# Side-chain swaps in a minibinder against a YCII-related protein

The target was a YCII-related domain-containing protein from an uncultured Thermomicrobiales bacterium.

Target sequence: MVLLMEARPSSRIGQDKEGVIGMALFAVVLEFSNDTERRGEVRPAHRQYLATLLEEGKLQQSGPFTDDTGALLIYDAADIAEVQEILSNDPYTPAGIIVGATIKEWNVVISRLEDKDKRP

Starting binder: SEELEKLKELVKANNGKIRVTIYQIDKETNEVIFTMISDYKVDPDDEDEIEELLDSLYDFMERYSTPYYRIKAKVELQ

All structures and binding effects described here were predicted by computer, and none was measured experimentally.

## Glu62→Asn

Glu62, in the binder's second helix, hydrogen-bonded to the backbone of target Ser10. Placed in the starting design, the swap seemed inconsequential for predicted binding. Asn62 touched target Arg8 and bonded to its backbone instead, probably an even trade. The starting binder remained the working design.

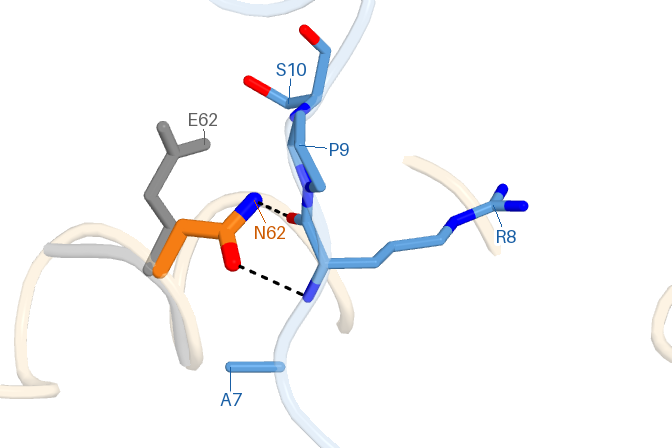
Glu62→Asn near target Arg8 and Ser10, with the old side chain gray, the new one orange and target residues blue. These views use one predicted model apiece and draw its polar contacts as dashes; the text follows the consensus of the predictions, so the two can differ.

## Met36→Asn/Ser65→Arg

Met36, on the binder's second strand, lay against target Gln84, Leu87 and Ile103, while loop residue Ser65 grazed target Ala7. Compared with the working design, this variant showed a large loss of predicted affinity. Asn36 made only a hydrogen bond to Gln84, and Arg65 stayed peripheral. Lost hydrophobic packing was the likeliest cause, though neither swap was tested alone.

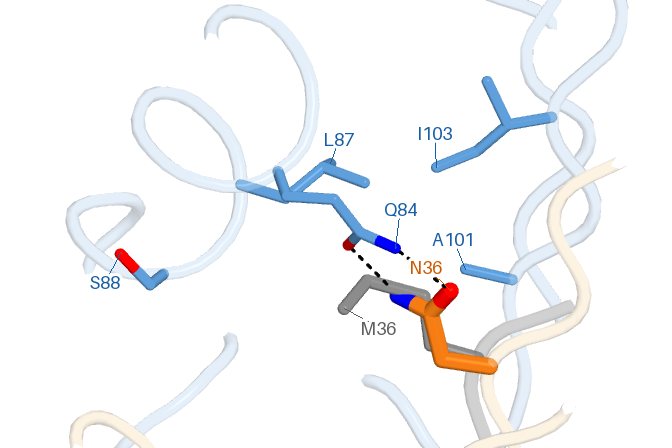
Met36→Asn near target Gln84, Leu87 and Ile103.

## Leu10→Phe/Met36→Tyr

Leu10, in the binder's first helix, touched target Met1 and Leu3, and Met36 covered the patch around target Leu87. Carrying both swaps, the binder was predicted to attach far less firmly. No reliable bound arrangement emerged, so crowding by the aromatic rings was only a guess.

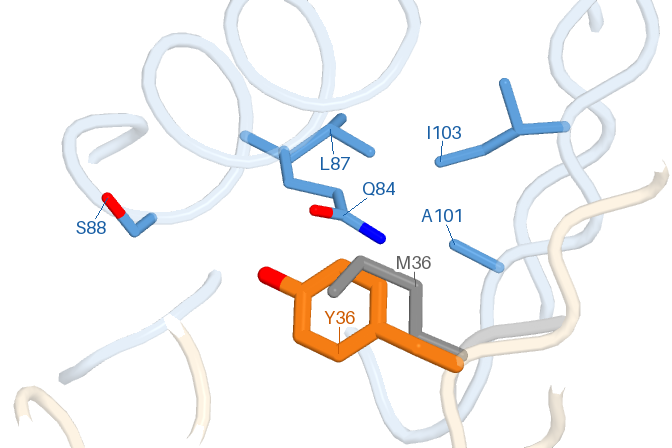
Met36→Tyr with target Gln84, Leu87 and Ile103.

## Lys6→Asp/Ala73→Met

Lys6, in the first helix, rested on target Leu3. Ala73, on the third strand, touched target Met5 and paired with its backbone. This variant's modelled grip loosened. Both new residues kept those contacts, but binder Leu57 lost Met5, suggesting that the longer side chain at 73 disturbed nearby packing.

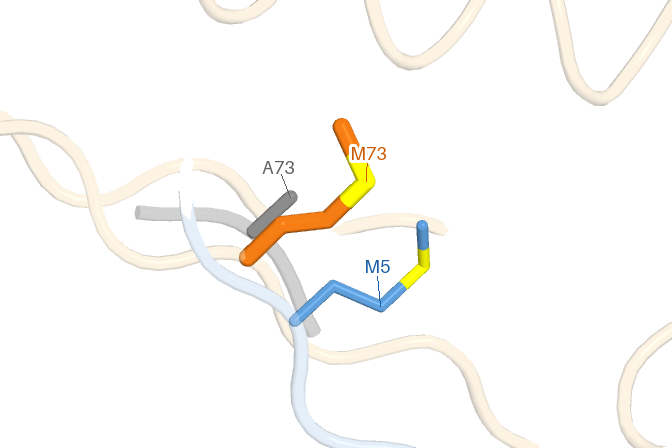
Ala73→Met beside target Met5.

## Glu9→Asp/Tyr40→Phe/Leu54→Val/Tyr58→Asn

First-helix Glu9 touched target Met1, and second-strand Tyr40 touched target Ile80 and hydrogen-bonded to Gln84. In the second helix, Leu54 and Tyr58 met target Met5, with Tyr58 also reaching Arg8. Following these swaps, the complex showed severely impaired predicted binding. Asp9 and Val54 scarcely reached their partners, Asn58 lost Met5, and Phe40 lost the hydrogen bond. Thinner packing around Met5 may have contributed.

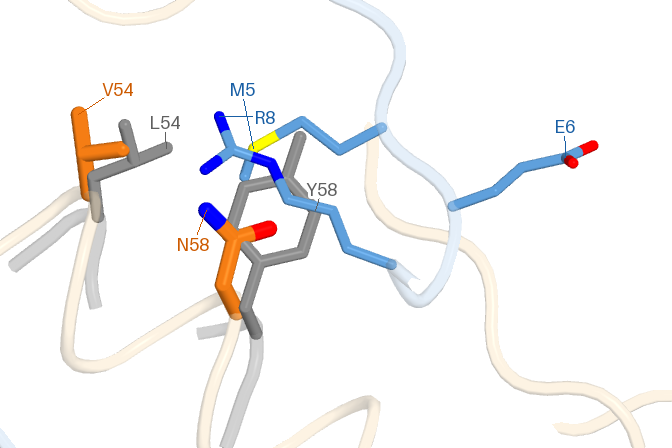
Tyr58→Asn/Leu54→Val near target Met5, Glu6 and Arg8.

## Tyr64→His

Tyr64, in the second helix, leaned on target Ser88. In the working design, histidine appeared favorable to predicted binding. His64 touched and hydrogen-bonded to target Glu85, which binder Phe60 now reached too. The smaller, polar ring probably suited this acidic spot on the target's helix. This variant became the working design.

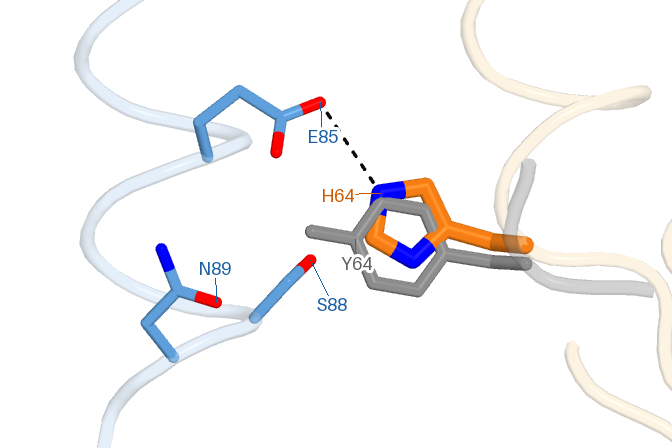
Tyr64→His near target Glu85, Ser88 and Asn89.

## Tyr58→Lys

Binder Tyr58 touched target Met5 and Arg8, here also hydrogen-bonding to the latter. Relative to the working design, the lysine variant showed essentially no change in computed affinity and was not kept. Lys58 lost Arg8 but held Met5, so its aliphatic stem may have replaced enough of the ring's packing.

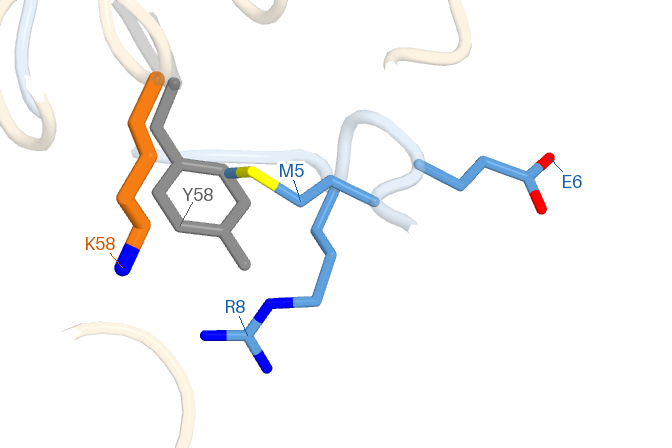
Tyr58→Lys near target Met5, Glu6 and Arg8.

## Glu9→Phe

Binder Glu9 lay against target Met1. With phenylalanine there, the binder was expected to attach about as firmly, and Glu9 stayed. The ring also touched Met1, suggesting that this contact depended little on side-chain chemistry.

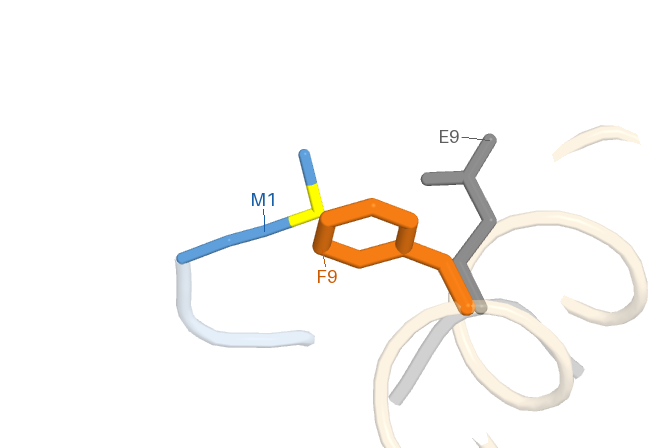
Glu9→Phe beside target Met1.

## Phe34→His/Tyr40→Arg

On the binder's second strand, Phe34 covered target Thr93 and Ile98 through Ala101, while Tyr40 met target Ile80 and Gln84. The variant's predicted grip loosened sharply. It could not be placed on the target with confidence, leaving no contacts to interpret. More polar side chains may have suited these largely hydrophobic patches poorly.

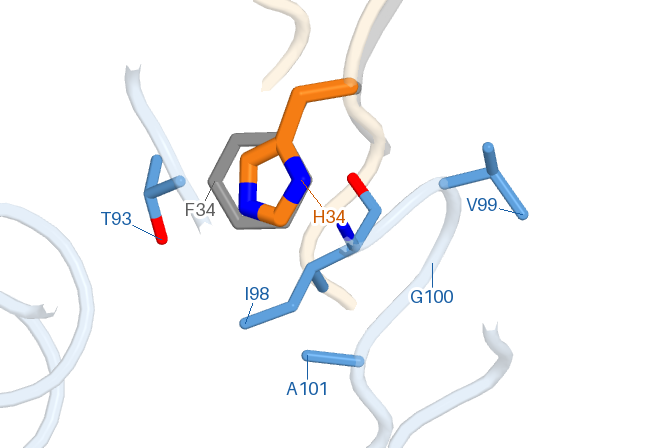
Phe34→His with target Thr93, Ile98, Val99 and Ala101.

## Leu57→Ile/Glu62→Asn

In the binder's second helix, Leu57 touched target Met5, and Glu62 now rested on target Arg8. After these swaps, the complex showed improved predicted binding, and both entered the working design. Ile57 kept Met5, while Asn62 bonded to the Arg8 backbone. Asn62 alone had been neutral, hinting at a role for Ile57 or the combination, but that test preceded His64.

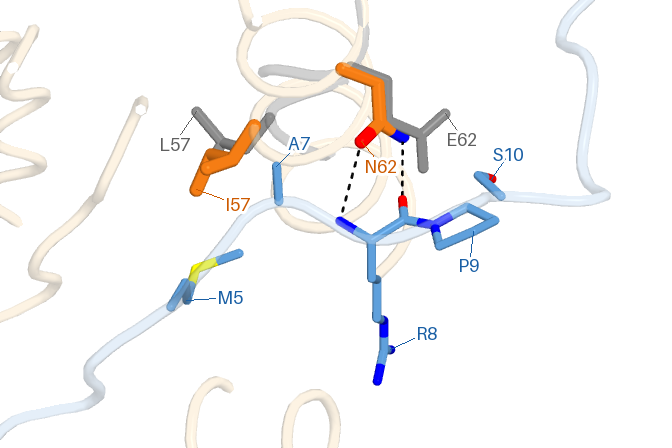
Glu62→Asn/Leu57→Ile near target Met5, Arg8 and Ser10.

## Phe60→Leu/Ala73→Ile

Second-helix Phe60 lay across target Gln84 and Glu85, and binder Ala73 sat against target Met5. Together the swaps seemed unfavorable to modelled binding. Leu60 lost Glu85, while Ile73 kept alanine's contacts. Either reduced coverage of the target's helix or extra bulk beside Met5 could have been responsible.

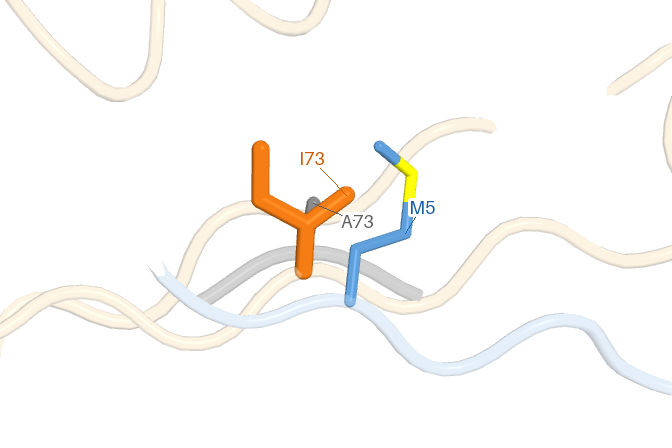
Ala73→Ile beside target Met5.

## Leu10→Ile/Ile33→Val/Phe34→Met/Arg63→Lys

Binder Leu10 touched target Met1, and second-strand Ile33 grazed target Ile98 and Val99, part of the patch under binder Phe34. Second-helix Arg63 formed a salt bridge with target Glu85. Against the working design, this variant gained predicted affinity and took its place.

Ile10 reached target Met1, Val2 and Leu3, and Lys63 added packing to the salt bridge. Val33 stayed peripheral, and Met34 kept only Ile98 and Val99. A closer fit at 10 and 63 may have outweighed that smaller footprint, but no swap could be credited individually.

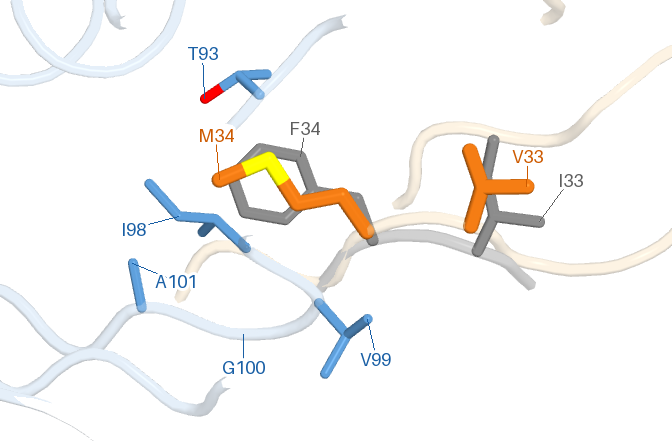
Phe34→Met/Ile33→Val near target Thr93, Ile98 and Val99.

## Ser38→Phe/Asp59→Glu

Second-strand Ser38 touched target Ile80 and hydrogen-bonded to Gln84, while second-helix Asp59 formed a salt bridge with target Arg12. Carrying these swaps, the binder was predicted to hold much less firmly. Phe38 lost the hydrogen bond and spread over target Gln84, Leu87 and Ile103, while binder Met36 lost Gln84 and Ile103. Glu59 found no lasting partner. The ring apparently displaced existing packing, and the missing salt bridge may have added to the cost.

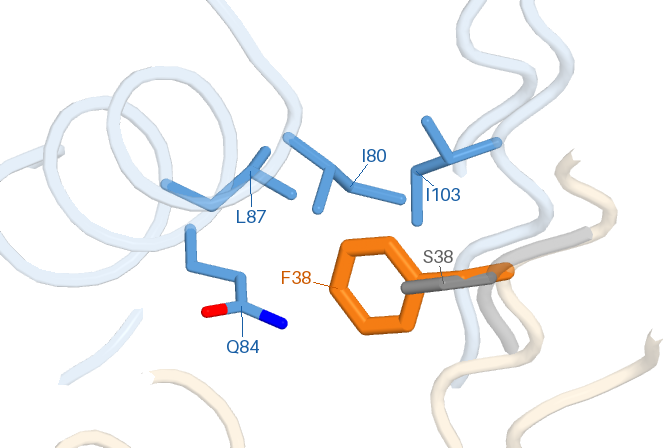
Ser38→Phe near target Ile80, Gln84, Leu87 and Ile103.

## Glu9→Arg/Glu76→Gln

Binder Glu9 touched target Met1, and third-strand Glu76 only brushed target Met1 and Val2. The variant's computed grip neither tightened nor loosened appreciably, and it was set aside. Contacts were unchanged, suggesting that charge mattered little at this edge.

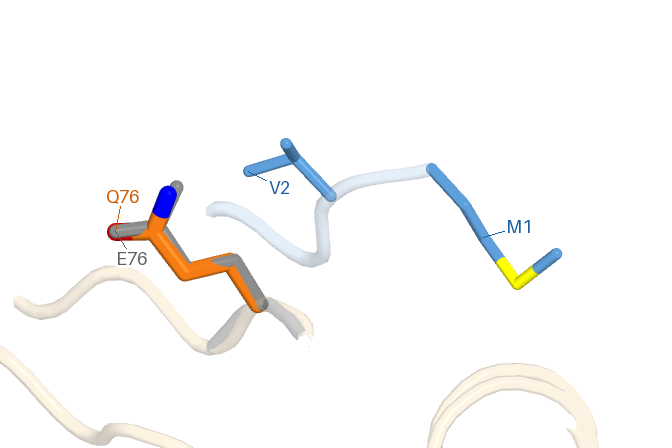
Glu76→Gln near target Met1 and Val2.

## Met61→Leu

Met61, in the second helix, lay along target Met5, Glu6 and Ala7. Following the swap, predicted binding was about the same, and methionine stayed. Leucine covered the same stretch, so another aliphatic side chain of similar size apparently sufficed.

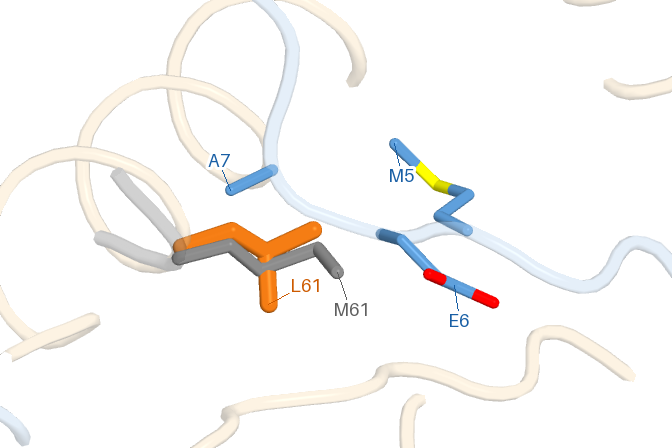
Met61→Leu beside target Met5, Glu6 and Ala7.

## Met61→Tyr/Asn62→Leu

Binder Met61 covered that same stretch, and Asn62 bonded to the backbone of target Arg8. In the working design, this pair appeared unfavorable to predicted binding. Tyr61 lost target Met5, and Leu62 exchanged the hydrogen bond for contact with target Ser10. Either loss could have mattered.

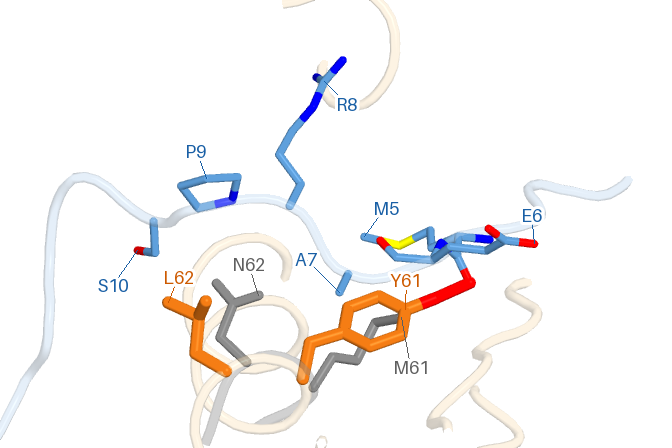
Met61→Tyr/Asn62→Leu along target Met5 through Ser10.

## Asp39→Arg/Ala73→Leu

Second-strand Asp39 paired with the backbone of target Ile103 and formed a salt bridge with Lys104, while binder Ala73 adjoined target Met5. Compared with the working design, this variant showed a steep loss of predicted affinity. Its placement was too uncertain to read contacts from. Repulsion between Arg39 and Lys104 was plausible, as was crowding at 73.

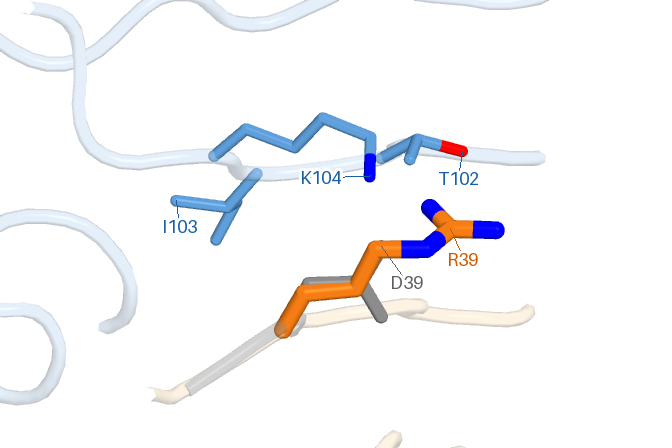
Asp39→Arg, laid onto the earlier design's pose, near target Thr102, Ile103 and Lys104.

## Tyr40→Val/Asp55→Asn/Lys74→Arg/Glu76→Leu

Binder Tyr40 touched target Ile80, and second-helix Asp55 formed a salt bridge with target Arg12. On the third strand, Lys74 lay on target Val2 and Leu4, while Glu76 skimmed target Met1 and Val2. With these swaps, the binder was expected to attach far less firmly. Asn55 traded the salt bridge for a bond to the backbone of target Ile13, and binder Met36 lost target Leu87. The other swapped positions kept their partners. Lost charge pairing or the smaller side chain at 40 may have contributed.

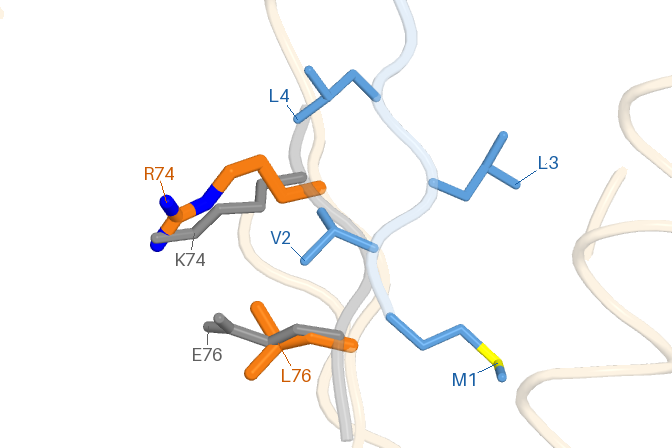
Lys74→Arg/Glu76→Leu along target Met1 through Leu4.

## The final design and what the target wants

The best design carried Leu10→Ile/Ile33→Val/Phe34→Met/Leu57→Ile/Glu62→Asn/Arg63→Lys/Tyr64→His. Its predicted binding was far better than the starting binder's, and its interface was modelled with confidence.

Final binder: SEELEKLKEIVKANNGKIRVTIYQIDKETNEVVMTMISDYKVDPDDEDEIEELLDSIYDFMNKHSTPYYRIKAKVELQ

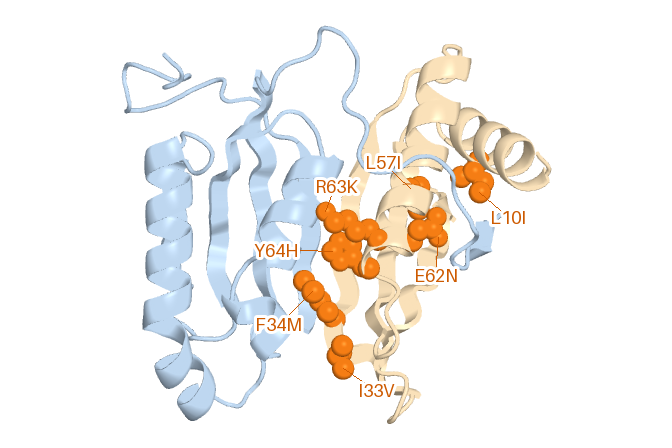
The final complex, with the target pale blue, the binder pale orange and side chains that differ from the start as orange spheres.

The predictions favored a binder that paired backbones with two target strands: binder positions 35, 37 and 39 with target Val99 through Ile103, and 73 and 75 with target Met5 and Leu3. Around that frame they favored nonpolar packing, with binder Met36 against target Leu87 and Ile103, Ile10 against the target's N-terminus, and binder Leu54, Ile57 and methionine or leucine at 61 around target Met5.

The favored polar arrangement put binder His64 and Lys63 at target Glu85, Asn62 at the backbone of target Arg8, and a small hydrogen-bonding Ser38 at target Gln84. Binder aspartates faced positive charges, with 39 at target Lys104 and 55 and 59 at target Arg12. Only His64 was isolated as a gain, while position 9 tolerated very different side chains.

The predictions disfavored variants with asparagine or tyrosine at 36, added bulk at 38 or 73, shortened side chains around target Met5, or disrupted aspartate salt bridges. Each of those warnings came from combined swaps, so the blame on any single position remained an inference.